The surface we set out to cover belonged to a Bacteroidota protein, the Activator of Hsp90 ATPase homologue 1/2-like C-terminal domain-containing protein. It combined helices bearing charged and hydrophobic side chains, an aromatic loop, and a glycine-rich strand running into another loop.

Here was the target: MGNSILQKQPIIIEEVFNTSVSTVWKAITDKDEMKIWYFDLDEFKAEKGFKFQFSGGASPEEQYLHLCEVTDVIPEKELIYSWSYDGYPGKSFVMFDLSEQGNNTLLKLTHSGLETFPQENPAFSAHNFQLGWNEIIHNSLKKFLKQ

And here was our starting minibinder, 94 residues long: MSKIEEIIEEFEEDFGEEGKKALEEFVKFAKENEFKDEEDFWRAFTEFMKKYFKENGIDDEILNGMLAMTMFSPGKQMLKELYEEVEKEKEEKQ

Folding the sequences together gives this model.
């Protein structure tokens, strides 16, 4: 007898930025900054209950409408929003945690609940999410914050 | 240095020499082909890179990172700029 391989394991990514917590917080909450390194959102407010959406996918023919809602906010410390897909079952959560490390900022991204998505669709694999988050955090956000 | 060359150099910083070579080959392909619009160009980029990496036995992690980049703002902006510069060079040769 073995345990289910569906036992979830969240994606966890950490990065240290050579800048202040306030600067990193603005980068992850200001739509004009996020347009540069993240997604082009019509609007964003770091307020519990704020809903937003955007489309994304591997090609013009493979696009998924992301449905998100801010669930928790501690200014300059924690931002959590739900993450699901229109037309698909499942619900996940993306969490950004910020902490000071001297003059630097540690950002921890946690994406949990990925196992609730249709696992037969390769677009929803944990591996694909890991690759996307690696590019977003370790490359895109890092470049943006070193201007 | 041309804008295309600048984009290729930035691509190498992200994806190394193999990524640079792949993009250089895609640019050659794109200059010799016609695209209906930016989405058609993006589609061609994706198909070209999948074929190129498979035919050359290159690590799928590089390809997958490259394709993941095109799903969000900076990669979409890079593809848009590349498309515009390639089309501009075609018009200048007419």
């Amino acid at each position: 007898m073995g345990n289910s391989i569906l036992q979830k394991q969240p994606i966890i990514i950490e990065e240290v930025f050579n800048t202040s917590v306030s600067t990193v917080w603005k980068a992850i909450t200001d739509k004009d900054e996020m347009k540069i390194w993240y997604f082009d959102l019509d609007e964003f407010k770091a307020e519990k209950g704020f809903k937003f959406q955007f489309s994304g996918g591997a090609s013009p023919e493979e696009q998924y409408l992301h449905l998100c809602e801010v669930t928790d906010v501690i200014p300059e410390k924690e931002l959590i929003y739900s993450w699901s897909y229109d037309g698909y079952p499942g619900k996940s959560f993306v969490m950004f945690d910020l902490s000071e490390q001297g003059n630097n900022t540690l950002l921890k991204l946690t994406h949990s609940g990925l196992e609730t998505f249709p696992q037969e669709n390769p677009a929803f694999s944990a591996h694909n999410f890991q690759l996307g988050w690696n590019e977003i955090i370790h490359n895109s956000l890092k470049k943006f914050l070193k201007q | 240095m041309s804008k295309i060359e600048e984009i290729i150099e930035e691509f190498e910083e992200d994806f190394g020499e193999e990524g640079k070579k792949a993009l250089e080959e895609f640019v050659k392909f794109a200059k010799e082909n016609e695209f209906k619009d930016e989405e058609d160009f993006w589609r061609a980029f994706t198909e070209f890179m999948k074929k190129y990496f498979k035919e050359n036995g290159i690590d799928d992690e590089i390809l997958n990172g490259m394709l993941a980049m095109t799903m969000f703002s900076p990669g979409k902006q890079m593809l848009k700029e590349l498309y515009e510069e390639v089309e501009k060079e075609k018009e200048e040769k007419q």

Nobody measured binding here; every structure and outcome came from a computer prediction.

## Variant 1

Carrying N to E at position 64 and P to Y at position 74, the binder was predicted to attach more firmly than the starting design, and became the current lead. E64 kept its contact with target L131 and added a hydrogen bond to H127. Y74 left target W37 for S140 and K143, and made a backbone hydrogen bond with I36. Either mutation could have been responsible.

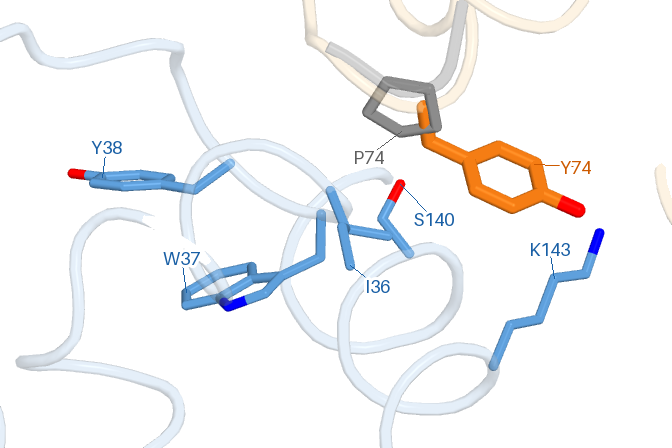
P to Y at position 74, with the old side chain gray, the new one orange, and target residues including I36, S140 and K143 blue. Dashes in these pictures mark polar contacts in a single prediction; a bond that most other predictions lack is treated as absent in the text.

## Variant 2

The binder with R to A at position 43 and S to T at position 73 was a far weaker predicted hit than the current lead. Alanine gave up the salt bridge to target E61, and threonine lost the hydrogen bond to the target's K35 backbone. Both losses plausibly mattered, and neither mutation was kept.

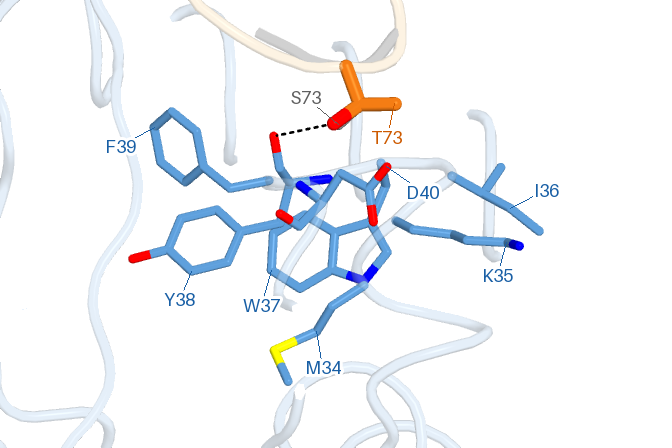
S to T at position 73, beside target K35, I36 and Y38.

## Variant 3

Engineered into the current lead, F to Y at position 15 tightened predicted binding and was carried forward. Phenylalanine had only grazed target E135, whereas tyrosine rested against it and formed a hydrogen bond. The added hydroxyl probably gave that carboxylate a partner that a bare ring could not supply.

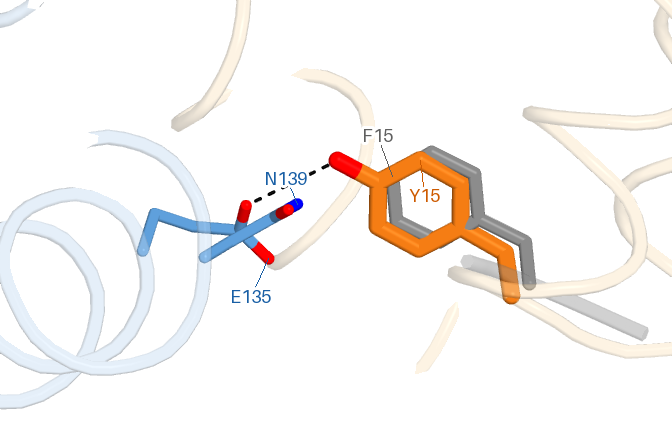
F to Y at position 15, beside target E135 and N139.

## Variant 4

The binder bearing D to L at position 14, F to W at position 72 and Y to F at position 74 was predicted to stick far worse than the current lead, and was dropped. It could not be placed reliably on the target, so there were no new contacts to explain the result.

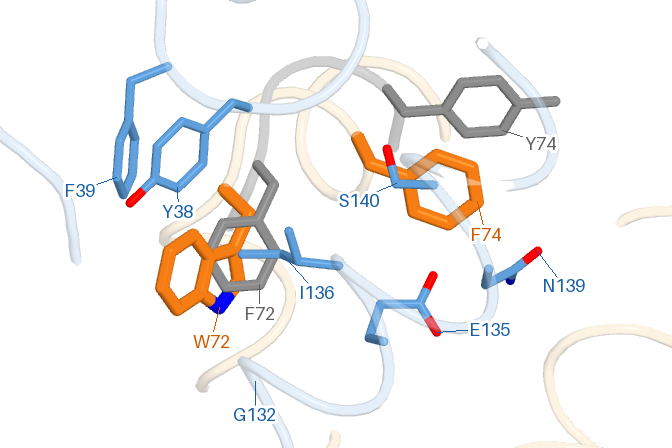
F to W at position 72 and Y to F at position 74, with target F39, I136 and S140.

## Variant 5

The short version for E to W at position 39 and M to R at position 69: likely no change in predicted binding, so the lead stood. Tryptophan lay against target P60, as glutamate had. Arginine gained a salt bridge to target E135 and a hydrogen bond to N139, but approached the positive K143, while binder D14 lost its own bond to target N139. Gains and costs may have cancelled.

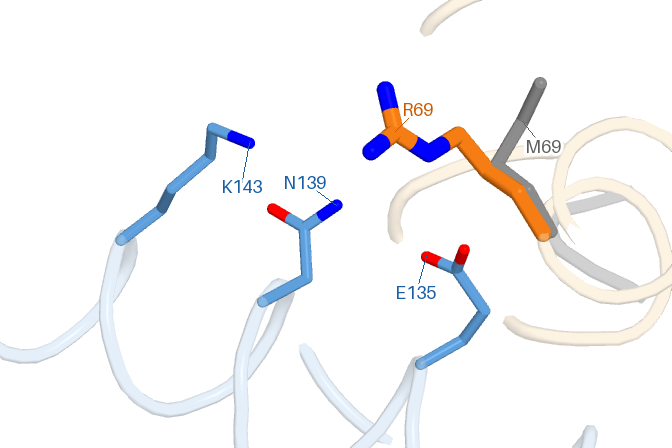
M to R at position 69, near target E135, N139 and K143.

## Variant 6

Swapped into the current lead, M to Q at position 71, S to N at position 73 and Y to P at position 74 boosted predicted binding, and all were kept. Q71 stayed against target G57 and A58. N73 retained hydrogen bonds to the target's K35 and Y38 backbone and reached F39 and D40. The restored proline gave up a backbone hydrogen bond but nestled against target I36 and W37. A closer fit along the aromatic loop may explain the shared gain.

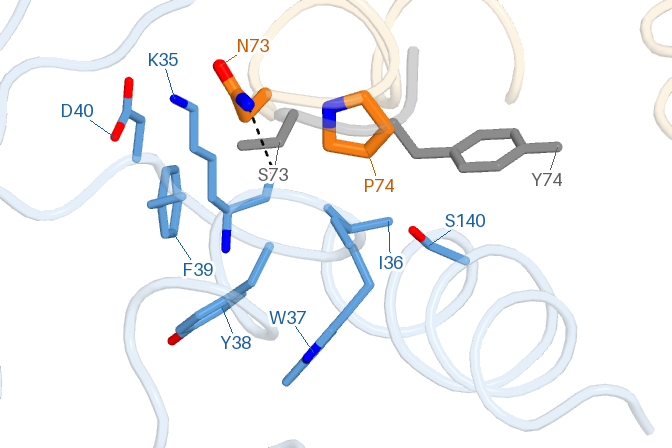
S to N at position 73 and Y to P at position 74, along target K35 through D40.

## Variant 7

Carrying D to L at position 14, Q to N at position 71 and F to Y at position 72, the binder was expected to attach far less firmly than the current lead, and was set aside. Leucine lost the salt bridge to target K143, and tyrosine lost contact with target Y38 and G132. New hydrogen bonds from N71 to the target's G57 and A58 backbone apparently could not compensate.

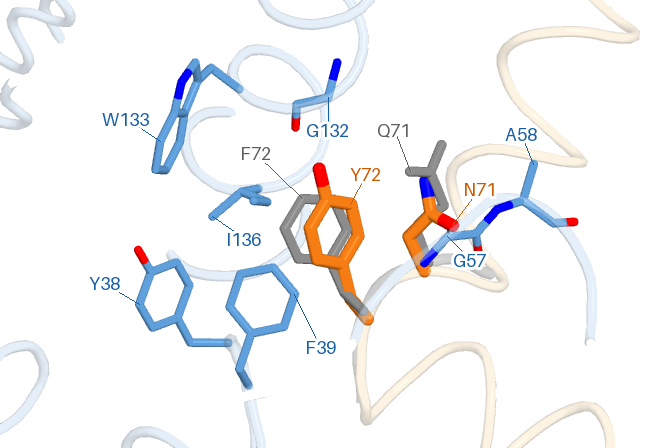
F to Y at position 72 and Q to N at position 71, near target F39, G57, A58 and I136.

## Variant 8

With M to P at position 69 and Q to N at position 71, we had a much weaker computed hit, leaving the lead unchanged. Methionine had touched target E135, I136 and S140; proline reached only E135 and may have strained its own helix. N71 again bonded to the target's A58 backbone without rescuing the design.

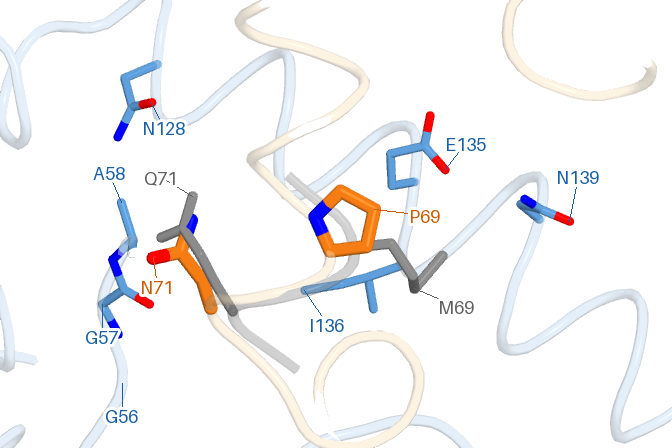
Q to N at position 71 and M to P at position 69, near target G57, A58 and E135.

## Variant 9

Introduced alone, M to Y at position 69 roughly preserved predicted binding, and the current lead stayed. Tyrosine held on to target E135 but not I136 or S140, suggesting that methionine's wider reach was dispensable.

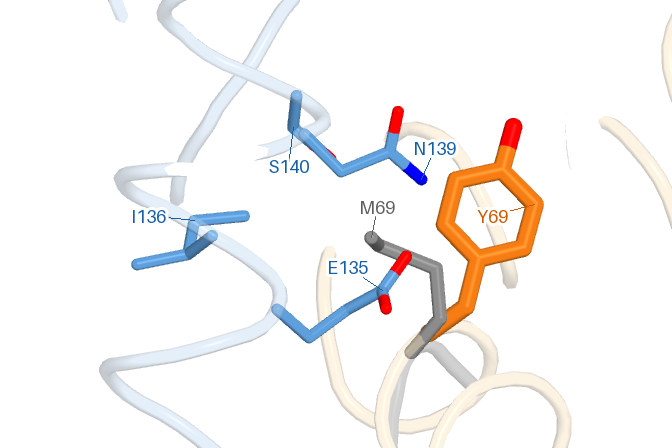
M to Y at position 69, near target E135, I136 and S140.

## Variant 10

The binder bearing E to M at position 39, E to F at position 64 and P to Y at position 74 was modelled as sticking far worse than the current lead, and was discarded. M39 and F64 still met target P60 and L131, while Y74 regained its backbone bond to target I36. Elsewhere, binder W42 lost target A58 and binder F72 lost target Y38, which may have hurt. Tyrosine at 74 had been part of an earlier gain, so we could not simply blame it.

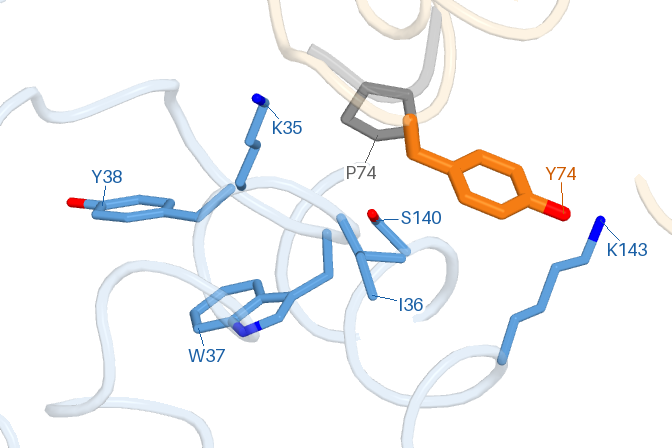
P to Y at position 74, near target I36, W37 and K143.

## Variant 11

The short version for E to D at position 64 and N to T at position 73: much worse predicted binding, and no new lead. Aspartate still touched target L131. Threonine made hydrogen bonds to the target's Y38 and D40 backbone, but lost the bond to K35 and the packing against F39 and D40. Its branched side chain perhaps suited this loop poorly.

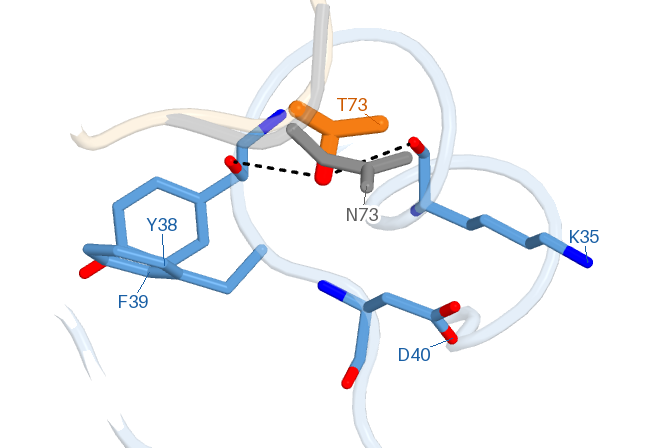
N to T at position 73, beside target K35, Y38, F39 and D40.

## Variant 12

Swapped into the current lead, M to T at position 69 and Q to F at position 71 impaired predicted binding and were not kept. The short threonine only brushed target E135, while phenylalanine found no partners beyond target G57 and A58. Lost packing was one possible cause.

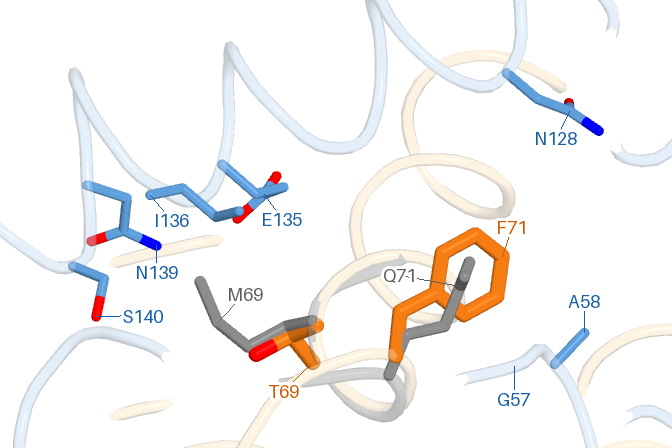
Q to F at position 71 and M to T at position 69, near target G57, A58 and E135.

## Variant 13

Carrying E to D at position 10, the binder was predicted to attach about as firmly as the current lead, which stayed. Glutamate had no lasting target contact and aspartate hardly reached target K143, so little seemed to be at stake.

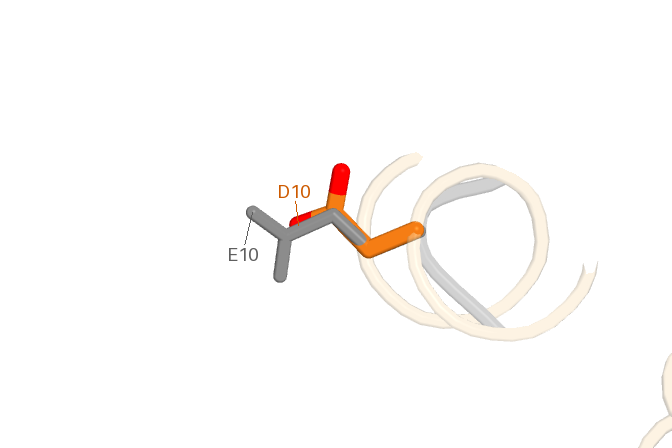
E to D at position 10, with no target residue close enough to draw.

## Variant 14

The binder with D to S at position 14, T to I at position 46 and M to Y at position 69 was a stronger predicted hit, and took over as the current lead. Serine surrendered the salt bridge to target K143, but isoleucine made a new contact with target S59. Binder Y15, A68 and Y69 gathered against target E135. Since Y69 alone had been neutral, the gain probably involved the other mutations or the combination.

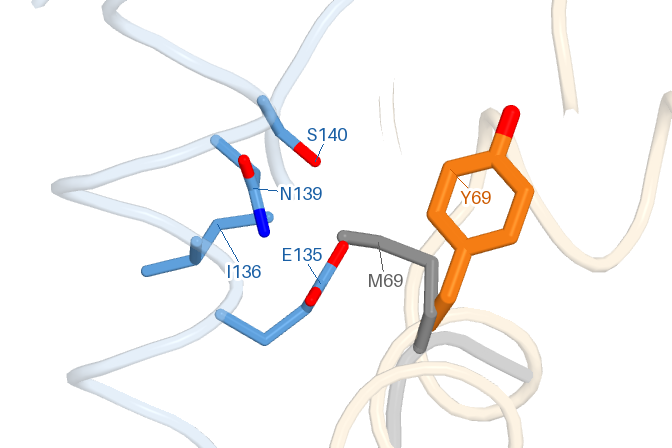
M to Y at position 69, with target E135, I136, N139 and S140.

## Variant 15

Engineered into the current lead, E to N at position 64 left predicted binding about the same and was not adopted. Both side chains leaned on target L131, suggesting that a negative charge was unnecessary here.

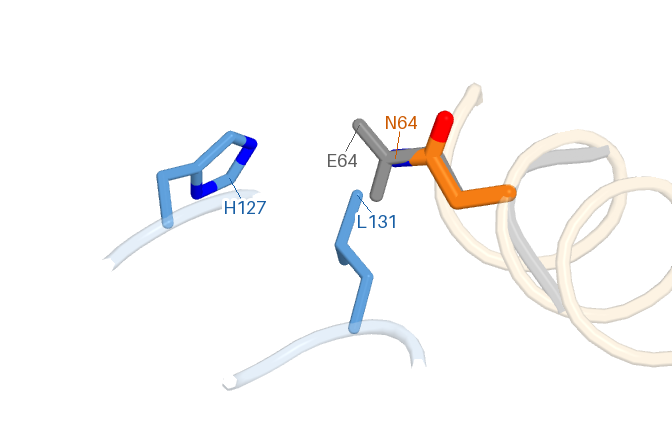
E to N at position 64, near target H127 and L131.

## Variant 16

The binder bearing E to Y at position 10, E to V at position 39 and N to Q at position 73 was expected to stick worse than the current lead, and was dropped. Y10 gained a hydrogen bond to target N139, and V39 still touched target P60. The longer Q73 lost the bond to the target's K35 backbone, which may have outweighed that gain.

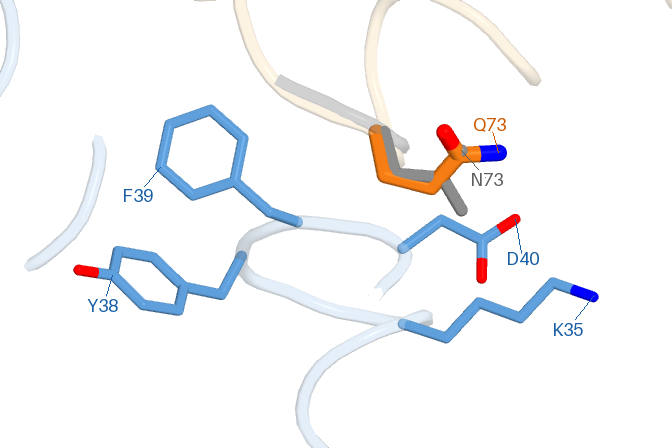
N to Q at position 73, beside target K35, Y38, F39 and D40.

## What this target wanted

Variant 14 was the best design, with a confidently modelled interface and far better predicted binding than the start: MSKIEEIIEEFEESYGEEGKKALEEFVKFAKENEFKDEEDFWRAFIEFMKKYFKENGIDDEILEGMLAYTQFNPGKQMLKELYEEVEKEKEEKQ

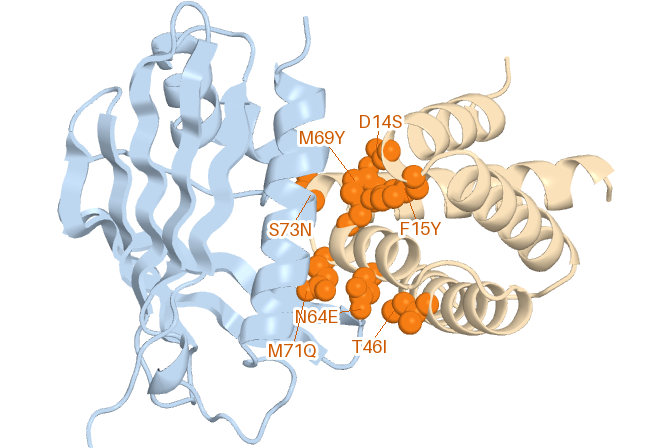
The whole final complex, with the target pale blue, the binder pale orange, and side chains that differ from the start as orange spheres.

At the heart of the interface, the predictions favored binder Q71 against the target's glycine-rich strand, and a hydrophobic F72 among target Y38, F39, G132 and I136. Next came a compact amide, N73, bonding to the target backbone, and P74 against target I36 and W37.

Around target E135 they favored a hydrogen-bonding tyrosine at binder position 15, the only gain traced to a single mutation, and a large side chain such as methionine or tyrosine at 69. Along target A58 to E61, the best design offered packing from E39, W42 and I46, and a positive charge from R43. Binder position 64 accepted glutamate or asparagine.

The predictions leaned against binders with leucine at 14, alanine at 43, proline or threonine at 69, asparagine or phenylalanine at 71, larger aromatics at 72, or threonine or glutamine at 73. Each came with other mutations, so those warnings remained inferences. Extra hydrogen bonds were no guarantee of better predicted binding when existing contacts were lost in exchange.